Designing an antibody Fv against a Virgibacillus iron-sulfur cluster biosynthesis family protein

The target is an iron-sulfur cluster biosynthesis family protein from Virgibacillus, or possibly one domain of it.

Target sequence, whose residues carry no prefix: MKLAITESALERLQAVGANRYANLLLWYDIEGCGCGVNGVNRILFTNDMKDTYKKVDNNSDFCVWVPEQQMIFFAEEMTLERRGGLLRLKSASEMLNAFISPQSLLDFPEQIKS

Starting Fv, with its heavy (H:) and light (L:) chains each numbered sequentially: VH: QVQLQESGPGLVKPSETLSLTCTVSGGSIKFSALSWIRQPPGKGLEWIGYIQYFVRTNYNPSLKSRVTISVDTAKNQFSLNLNSVTAADTAVYYCARTSKRDIDDYEVDAGLGVWGQGTPVTVSS VL: DIVMTQSPLSLPVTPGEPASMSCRSSQSLVDFDGDNRLDWYLQKPGQSPQLLIYLASNRESGVSDRFSGSGSGTNFTLKISRVEAEDVGVYYCMQSLQTPYTFGPGTKVDIK

Computed backbone of the complex, before any changes:
């Protein structure tokens, strides 16, 4: 699994969390949706690591991870890029999340808290 | 300003491996979408493959079994290896960089805006 | 693979007059942002290709405003408002919607 990060997207990530975090977690979040059919592909800064996280190859100095059981909700090749004041995550065939705010990178789901 | 320069041998024997290097200056290979393209004598252009952000590669299916594109981030270079060459592989080989664009409020990689000078390669006994 | 065709394959021109050439794709080149993933290149004799137009209609920096691109979906046109002697060469279109990226066969522009 690979994540290409554009230079402008990396600048945004560094502005938000480079001094506090070395790790980014790809997370499929169903907490905001009670239907069980839809979830939101998110990117989160984290210092809390779990044995079930698998490494995602990327072109930055951040370590990028994904929970093994959630890999099916992402793509084998993805791009993180800037769109205005937001970030967007896409694959070759689909937009996984078009509206990733810088603030959302720090919004931890209850499931991640130890 | 980004510049590209191809280097490698101009003559390769049949059945051997063609190895070319493209040196990127004025920009980081980590944030570049880079292609190899070739042009046989008197013919059109053929896209060989690319490496994007040094983590993603894709090859023309017509060459996929014989081609490898690799990167050396320390030297800011990317390379083409084409195995088991024949006379049909005689061509001018170009490296090219896709330019980054800001259109309205989004970024996109579009257009091969920077090309190397090209390096002629002949496959002959 | 997306097949690209161009017409005419040979285009004799008179300096000072307009010229037009077309490019067609075997399927739509519109991506999910609504952009037409079609570029135009000029290869002058003995030179590397140079980008003229990207995303169907956007002129590359430093390219003369005599060049314009138009079209969408599967049909694209490159126009030269007034041909100059330096415009001689082969014009290629290329799609970048999906791999393998593919070029058209080229339109060779020559002075009559």
């Amino acid at each position: 699994m690979k994540l290409a990060i554009t230079e402008s997207a990396l600048e945004r990530l560094q502005a938000v969390g480079a001094n506090r975090y070395a790790n980014l977690l790809l997370w499929y979040d169903i907490e905001g949706c009670g239907c069980g059919v839809n979830g939101v592909n998110r990117i989160l800064f984290t210092n809390d690591m779990k044995d079930t996280y698998k490494k995602v190859d990327n072109n930055s100095d951040f370590c990028v991870w994904v929970p093994e059981q959630q890999m099916i909700f992402f793509a084998e090749e993805m791009t993180l890029e800037r769109r205005g004041g937001l970030l967007r995550l896409k694959s070759a065939s689909e937009m996984l999340n078009a509206f990733i705010s810088p603030q959302s990178l720090l919004d931890f789901p209850e499931q991640i808290k130890s | 300003q980004v510049q590209l320069q191809e280097s490698g041998p101009g003559l390769v024997k049949p059945s051997e491996t063609l190895s070319l290097t493209c040196t990127v200056s004025g920009g980081s290979i980590k944030f570049s979408a880079l292609s190899w393209i070739r042009q046989p004598p008197g013919k059109g252009l053929e896209w060989i493959g690319y490496i994007q952000y040094f983590v993603r590669t894709n090859y023309n299916p017509s060459l996929k079994s014989r081609v490898t594109i690799s990167v050396d981030t320390a030297k800011n270079q990317f390379s083409l290896n084409l195995n088991s060459v024949t006379a049909a592989d005689t061509a001018v080989y170009y490296c090219a960089r896709t330019s980054k664009r800001d259109i309205d409020d989004y970024e996109v990689d579009a257009g091969l805006g920077v090309w190397g000078q090209g390096t002629p390669v002949t496959v002959s006994s | 693979d997306i097949v690209m065709t161009q017409s005419p394959l040979s285009l004799p021109v008179t300096p000072g007059e307009p010229a037009s050439m077309s490019c067609r794709s075997s399927q739509s080149l519109v991506d999910f942002d609504g952009d037409n993933r079609l570029d135009w290149y000029l290869q002058k004799p003995g030179q590397s290709p140079q980008l003229l137009i990207y995303l169907a209609s956007n002129r590359e920096s430093g390219v003369s405003d005599r060049f314009s691109g138009s079209g969408s979906g599967t049909n694209f046109t490159l126009k030269i408002s007034r041909v100059e002697a330096e415009d001689v060469g082969v014009y290629y279109c290329m799609q970048s919607l999906q791999t393998p990226y593919t070029f058209g066969p080229g339109t060779k522009v020559d002075i009559k």

Every structure and every change in binding described here comes from computer prediction, with nothing measured at the bench.

1. Our first swap is H:Phe54→Arg, in CDR-H2, where the phenyl ring rests against the target's Asn59. Should we expect this mutant to be a downgrade from the starting design, our current lead? No, it is predicted to be essentially a lateral move, and the lead stands. The arginine touches Asn58 and hydrogen bonds to the backbone of Asn58 and Ser60, but it also brings its positive charge close to Lys55. Elsewhere, L:Asp33 gains a salt bridge to Lys90, while H:Tyr53 slips off Ala4 and Thr6. The gains and losses plausibly cancel.

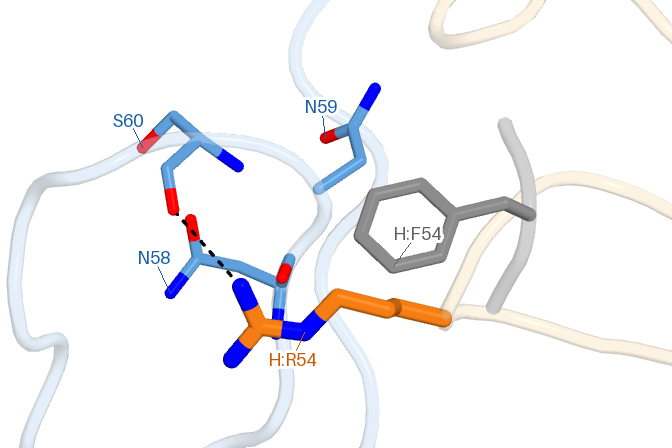
H:Phe54→Arg near Asn58, Asn59 and Ser60, with the old binder laid onto the new pose, the old side chain gray, the new one orange and target residues blue. Only one of the repeated predictions is pictured each time, with dashes for its possible hydrogen bonds; a bond that most other predictions lack is treated as absent in the text.

2. Next door, H:Tyr53 lies across Ala4, Thr6 and Asn59. How is the predicted favourability of binding affected by H:Tyr53→Trp? It goes down sharply. The mutant has no reliable docked arrangement, so there are no new contacts to read. Tryptophan is still aromatic, but its fused rings are probably too bulky for a space that accommodates tyrosine.

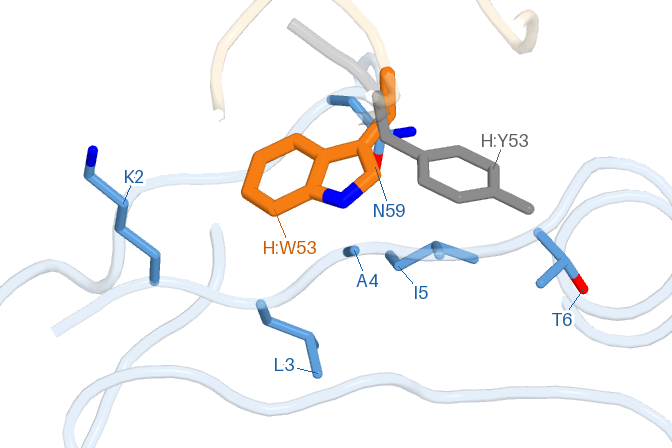
H:Tyr53→Trp with the target stretch from Lys2 to Thr6, and Asn59.

3. In CDR-L1, L:Phe32 leans on Lys90 and Met95. Assuming the L:Phe32→Glu mutant were built, would it beat the current lead? Probably not; it is predicted to fall short, and its position on the target becomes uncertain. A glutamate beside a lysine may sound attractive, but lysine also offers a long hydrocarbon stem, and methionine is nonpolar. The ring probably covers that greasy surface better than a carboxylate can, and nearby Glu94 may repel an added negative charge.

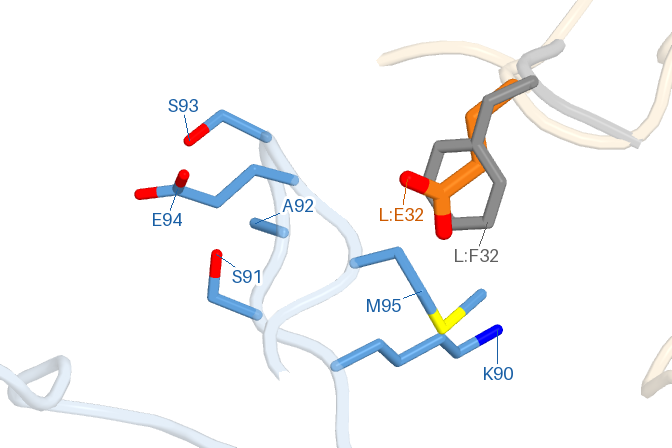
L:Phe32→Glu laid onto the earlier design's pose, beside target residues Lys90 to Met95.

4. H:Phe31, in CDR-H1, sits against Thr6, Glu7 and Leu10, where a target helix begins. Which direction does the predicted affinity move with H:Phe31→Gly? Steeply downward, and the Fv no longer finds a convincing placement. Glycine removes the whole side chain and makes the backbone more flexible. The likely costs are an uncovered patch around Leu10 and a looser loop.

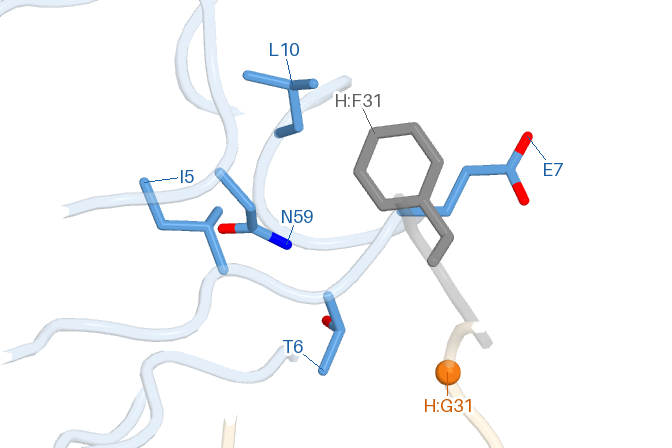
H:Phe31→Gly among Ile5, Thr6, Glu7, Leu10 and Asn59.

5. Now take two conservative swaps together, H:Tyr53→Phe and H:Asp102→Glu. The tyrosine touches Ala4, Thr6 and Asn59, and the aspartate, in CDR-H3, forms a salt bridge with Arg82. Is binding preserved in this mutant? No, it is predicted to be reduced. Both new residues keep the old partners, yet H:Val55 loses touch with Asn58 and Asn59, and H:Glu107 with Glu81. Removing a hydroxyl or lengthening an acid by one carbon may shift the loops enough to loosen their neighbours, though we cannot say which swap is responsible.

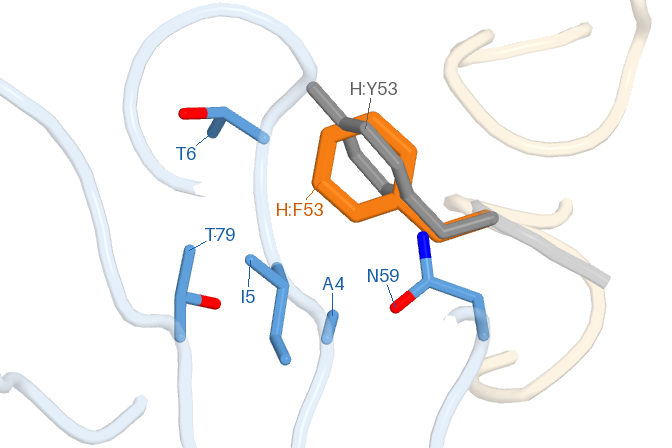
H:Tyr53→Phe beside Ala4, Ile5, Thr6, Asn59 and Thr79.

6. Return to the ring that covers Thr6, Glu7 and Leu10, this time with H:Phe31→Ser. Should this mutant count as a downgrade from the current lead? Yes, a large one by prediction, with no dependable model of the complex. Serine is less flexible than glycine and can form side-chain hydrogen bonds, yet it suffers a large loss too. That suggests the missing nonpolar bulk matters more than loop flexibility.

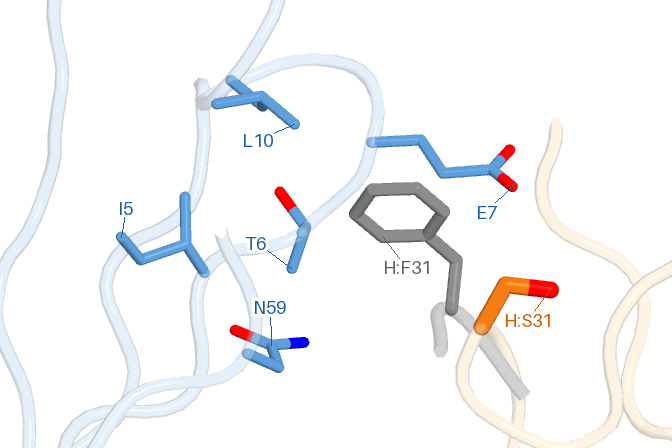
H:Phe31→Ser with Ile5, Thr6, Glu7, Leu10 and Asn59.

7. H:Tyr53→His places a different ring against Ala4, Thr6 and Asn59. What happens to the computed favourability of binding? It falls a long way, and the binding mode is left unresolved. Histidine is smaller and more polar than tyrosine, so it probably covers this surface poorly. Set beside the tryptophan result, this suggests that having an aromatic ring is not enough.

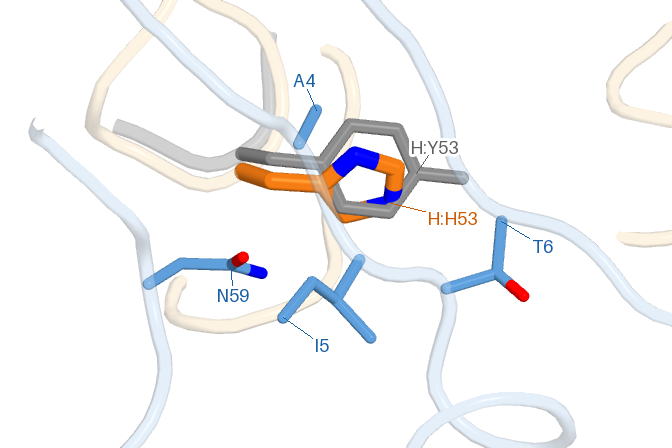
H:Tyr53→His next to Ala4, Ile5, Thr6 and Asn59.

8. In CDR-H3, H:Asp105 makes a salt bridge with Arg83, while its backbone hydrogen bonds to the backbone of Gly84. If we built H:Asp105→Tyr, would it outdo the current lead? Probably not; it is expected to fall far short, and no trustworthy complex emerges. Tyrosine could in principle keep the backbone bond, but it has no negative charge to offer Arg83. Its bulk may also disturb the close approach of the two backbones.

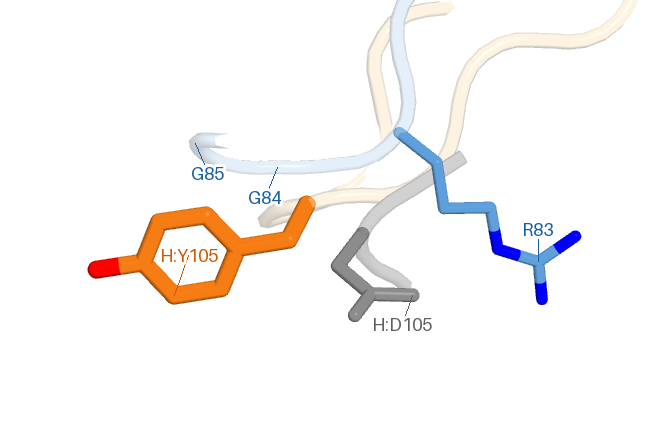
H:Asp105→Tyr by Arg83, Gly84 and Gly85.

9. H:Tyr53→Ile trades the ring over Ala4, Thr6 and Asn59 for a branched hydrocarbon. Which way does the modelled affinity move? Downward, by a wide margin, with the docking too uncertain to interpret. Isoleucine is strongly hydrophobic, but it is shorter than tyrosine and lacks a flat face. Shape and reach therefore seem to count here, beyond simple greasiness.

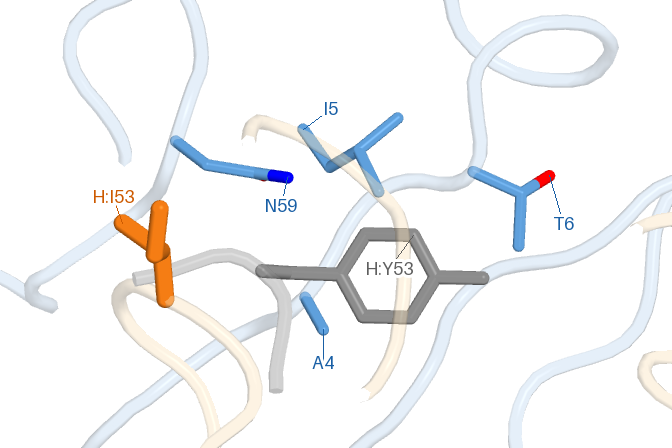
H:Tyr53→Ile alongside Ala4, Ile5, Thr6 and Asn59.

10. Further along CDR-H2, H:Arg56 lies against Glu77 and hydrogen bonds to Thr79, both on a target strand. Is binding preserved with H:Arg56→Ile? It is predicted to be preserved and improved, and this mutant becomes the current lead. Isoleucine keeps the contact with Glu77 and gives up the hydrogen bond, so the contacts alone do not explain the gain. Notice, though, that the arginine was not making a salt bridge with Glu77. A compact nonpolar side chain may cover the strand at less cost than a flexible, charged one that must shed water.

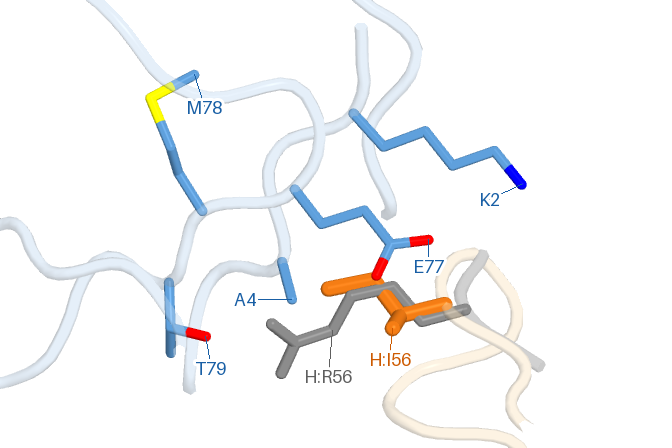
H:Arg56→Ile facing Lys2, Ala4, Glu77, Met78 and Thr79.

11. With H:Ile56 in place, H:Tyr53 touches Ile5 as well as Ala4, Thr6 and Asn59. Is H:Tyr53→Thr a downgrade from the current lead? Yes, the prediction is plainly worse. Threonine holds on to Asn59 but no longer reaches Ala4, Ile5 or Thr6. Although it keeps a hydroxyl, it appears too short to link these separate stretches of the target as tyrosine does.

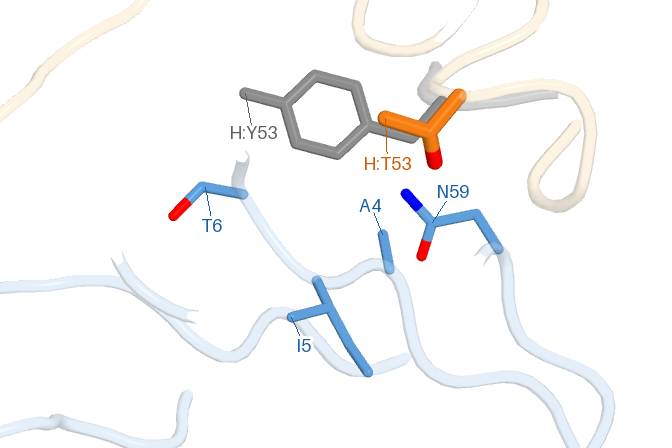
H:Tyr53→Thr with Ala4, Ile5, Thr6 and Asn59.

12. Consider H:Lys30→His together with H:Phe31→Lys. The original lysine hydrogen bonds through its backbone to Asn59, and the phenylalanine covers Thr6, Glu7 and Leu10. How does the pair affect the predicted favourability of binding? It drops heavily, and the Fv cannot be placed with any assurance. A lysine at H:31 might have paired with Glu7, but it is a poor companion for Leu10. Losing the ring would fit the glycine and serine results, although the histidine may share the blame.

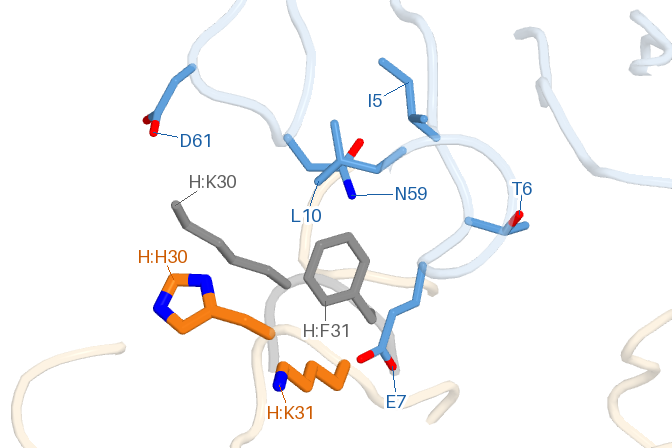
H:Lys30→His and H:Phe31→Lys near Ile5, Thr6, Glu7, Leu10, Asn59 and Asp61.

13. H:Lys30→Arg changes only the residue whose backbone bonds to Asn59. Were this mutant made, would it beat the current lead? Most likely, yes: it is predicted to bind better, and it takes over as lead, carrying H:Ile56 with it. Arginine retains the original bond, adds a hydrogen bond to the backbone of Asn59 and settles against that residue. Its longer reach and broad guanidinium group probably engage this loop better while keeping the positive charge.

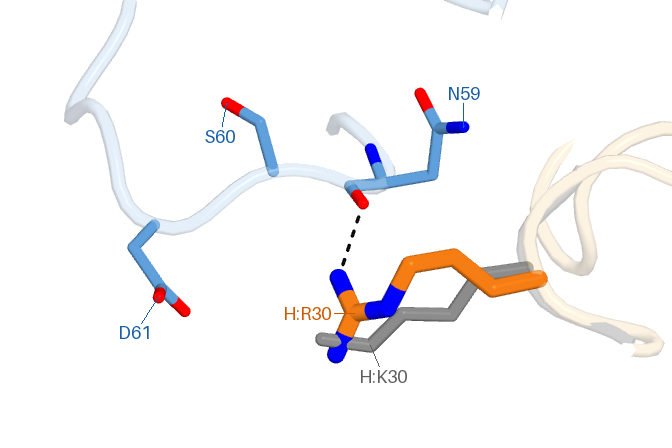
H:Lys30→Arg beside Asn59, Ser60 and Asp61.

14. The next mutant combines H:Ala33→Tyr with H:Ile56→Leu. The alanine, in CDR-H1, has no lasting contact with the target, while the isoleucine now touches Ala4 and Glu77. In which direction does the computed affinity go? Far downward. The tyrosine finds no steady partner, and leucine touches the same residues as isoleucine. H:Arg30 and L:Asp33 gain salt bridges to Asp61 and Arg83 respectively, but H:Arg30 and H:Phe54 stop resting on Asn59, and H:Tyr106 leaves Arg88. The large tyrosine may push the loops out of position, or leucine's different branching may matter; this mutant cannot separate the two.

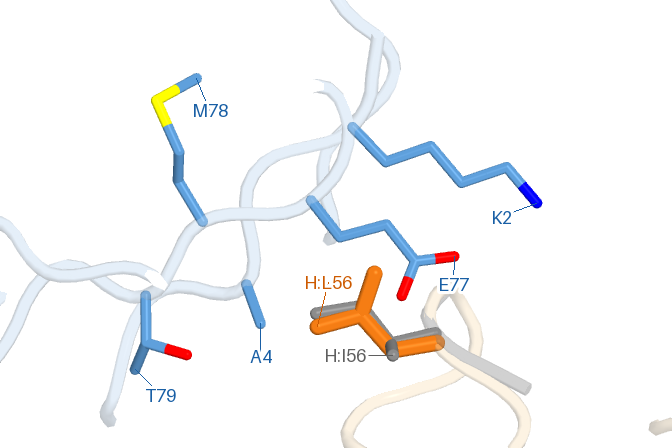
H:Ile56→Leu against Lys2, Ala4, Glu77, Met78 and Thr79.

15. H:Asp102→Leu puts a nonpolar side chain of similar size in place of the acid paired with Arg82. Does binding hold up? No, it is predicted to be greatly reduced. Leucine makes no persistent contact with the target. H:Tyr106 also comes away from Arg88, H:Glu107 from Glu81 and L:Phe32 from Ala92, and a new salt bridge from L:Asp33 to Arg83 does not make up the difference. The pairing with Arg82 seems to help seat this whole side of the interface.

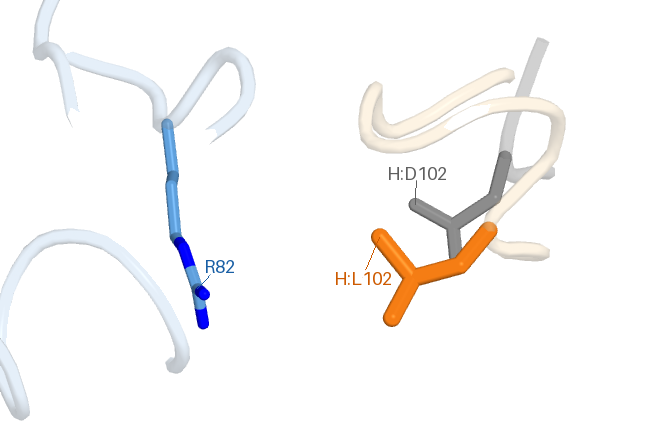
H:Asp102→Leu opposite Arg82.

16. Now pair H:Phe54→Arg with L:Phe32→Met. In the current lead, the heavy-chain ring touches Asn59, and the light-chain ring lies along Ala92, Ser93 and Glu94. Should we regard this mutant as a downgrade? No, it is a predicted upgrade, and both swaps are kept. Methionine lies against Ser93, Glu94 and Met95, while the arginine has no steady target contact. H:Val55 picks up Asp57, and H:Arg30 keeps its hydrogen bonds to Asn59 but no longer rests against it. A flexible, nonpolar methionine may follow this loop well, without the charge that glutamate brought. H:Phe54→Arg alone was neutral in the starting design, which hints at the methionine, but that was a different background, so the credit stays with the pair.

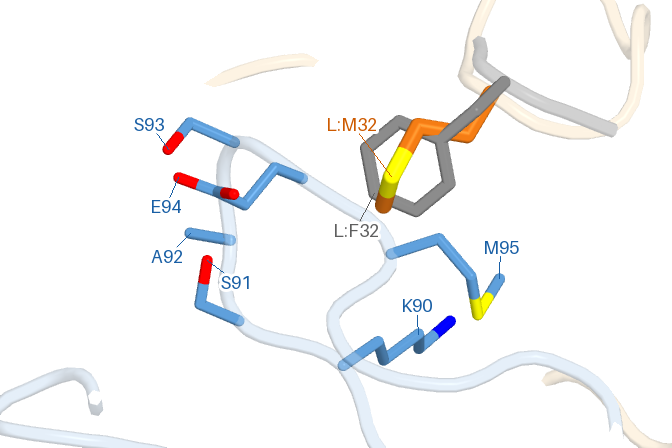
L:Phe32→Met along target residues Lys90 to Met95.

That mutant is the best design overall, carrying H:Lys30→Arg, H:Phe54→Arg, H:Arg56→Ile and L:Phe32→Met. It is predicted to bind far better than the starting Fv, and its interface is modelled with confidence.

Final sequence: VH: QVQLQESGPGLVKPSETLSLTCTVSGGSIRFSALSWIRQPPGKGLEWIGYIQYRVITNYNPSLKSRVTISVDTAKNQFSLNLNSVTAADTAVYYCARTSKRDIDDYEVDAGLGVWGQGTPVTVSS VL: DIVMTQSPLSLPVTPGEPASMSCRSSQSLVDMDGDNRLDWYLQKPGQSPQLLIYLASNRESGVSDRFSGSGSGTNFTLKISRVEAEDVGVYYCMQSLQTPYTFGPGTKVDIK

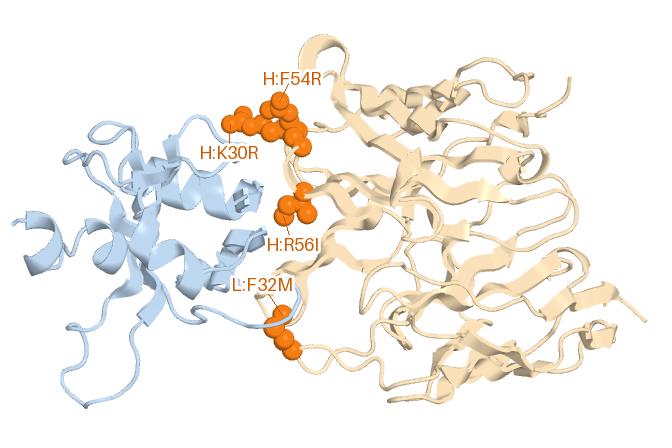
The whole final complex, with the target pale blue, the binder pale orange and the side chains that differ from the start shown as orange spheres.

So what does this target want from a binder? Around its N-terminal strand and helix, the predictions favor well-fitted aromatic side chains: phenylalanine at H:31 over Thr6, Glu7 and Leu10, and tyrosine at H:53 reaching from Ala4, Ile5 and Thr6 to Asn59. Nearby they favor arginine at H:30 to engage Asn59 and a compact isoleucine at H:56 against Ala4 and Glu77. H:54 accepts either phenylalanine or arginine.

Against the target's arginines, the predictions favor acids, with H:Asp102 meeting Arg82 and H:Asp105 meeting Arg83. At L:32 they favor a nonpolar side chain along the loop leading to Met95, with methionine in the best design. H:Val55, H:Tyr106, H:Glu107 and L:Asp33 also carry the modelled interface, though none was swapped.

The predictions argue against shrinking H:31, replacing the tyrosine at H:53, removing either CDR-H3 aspartate's charge or putting an acid at L:32. Bulk at H:33 deserves caution, although it was tried only alongside another swap.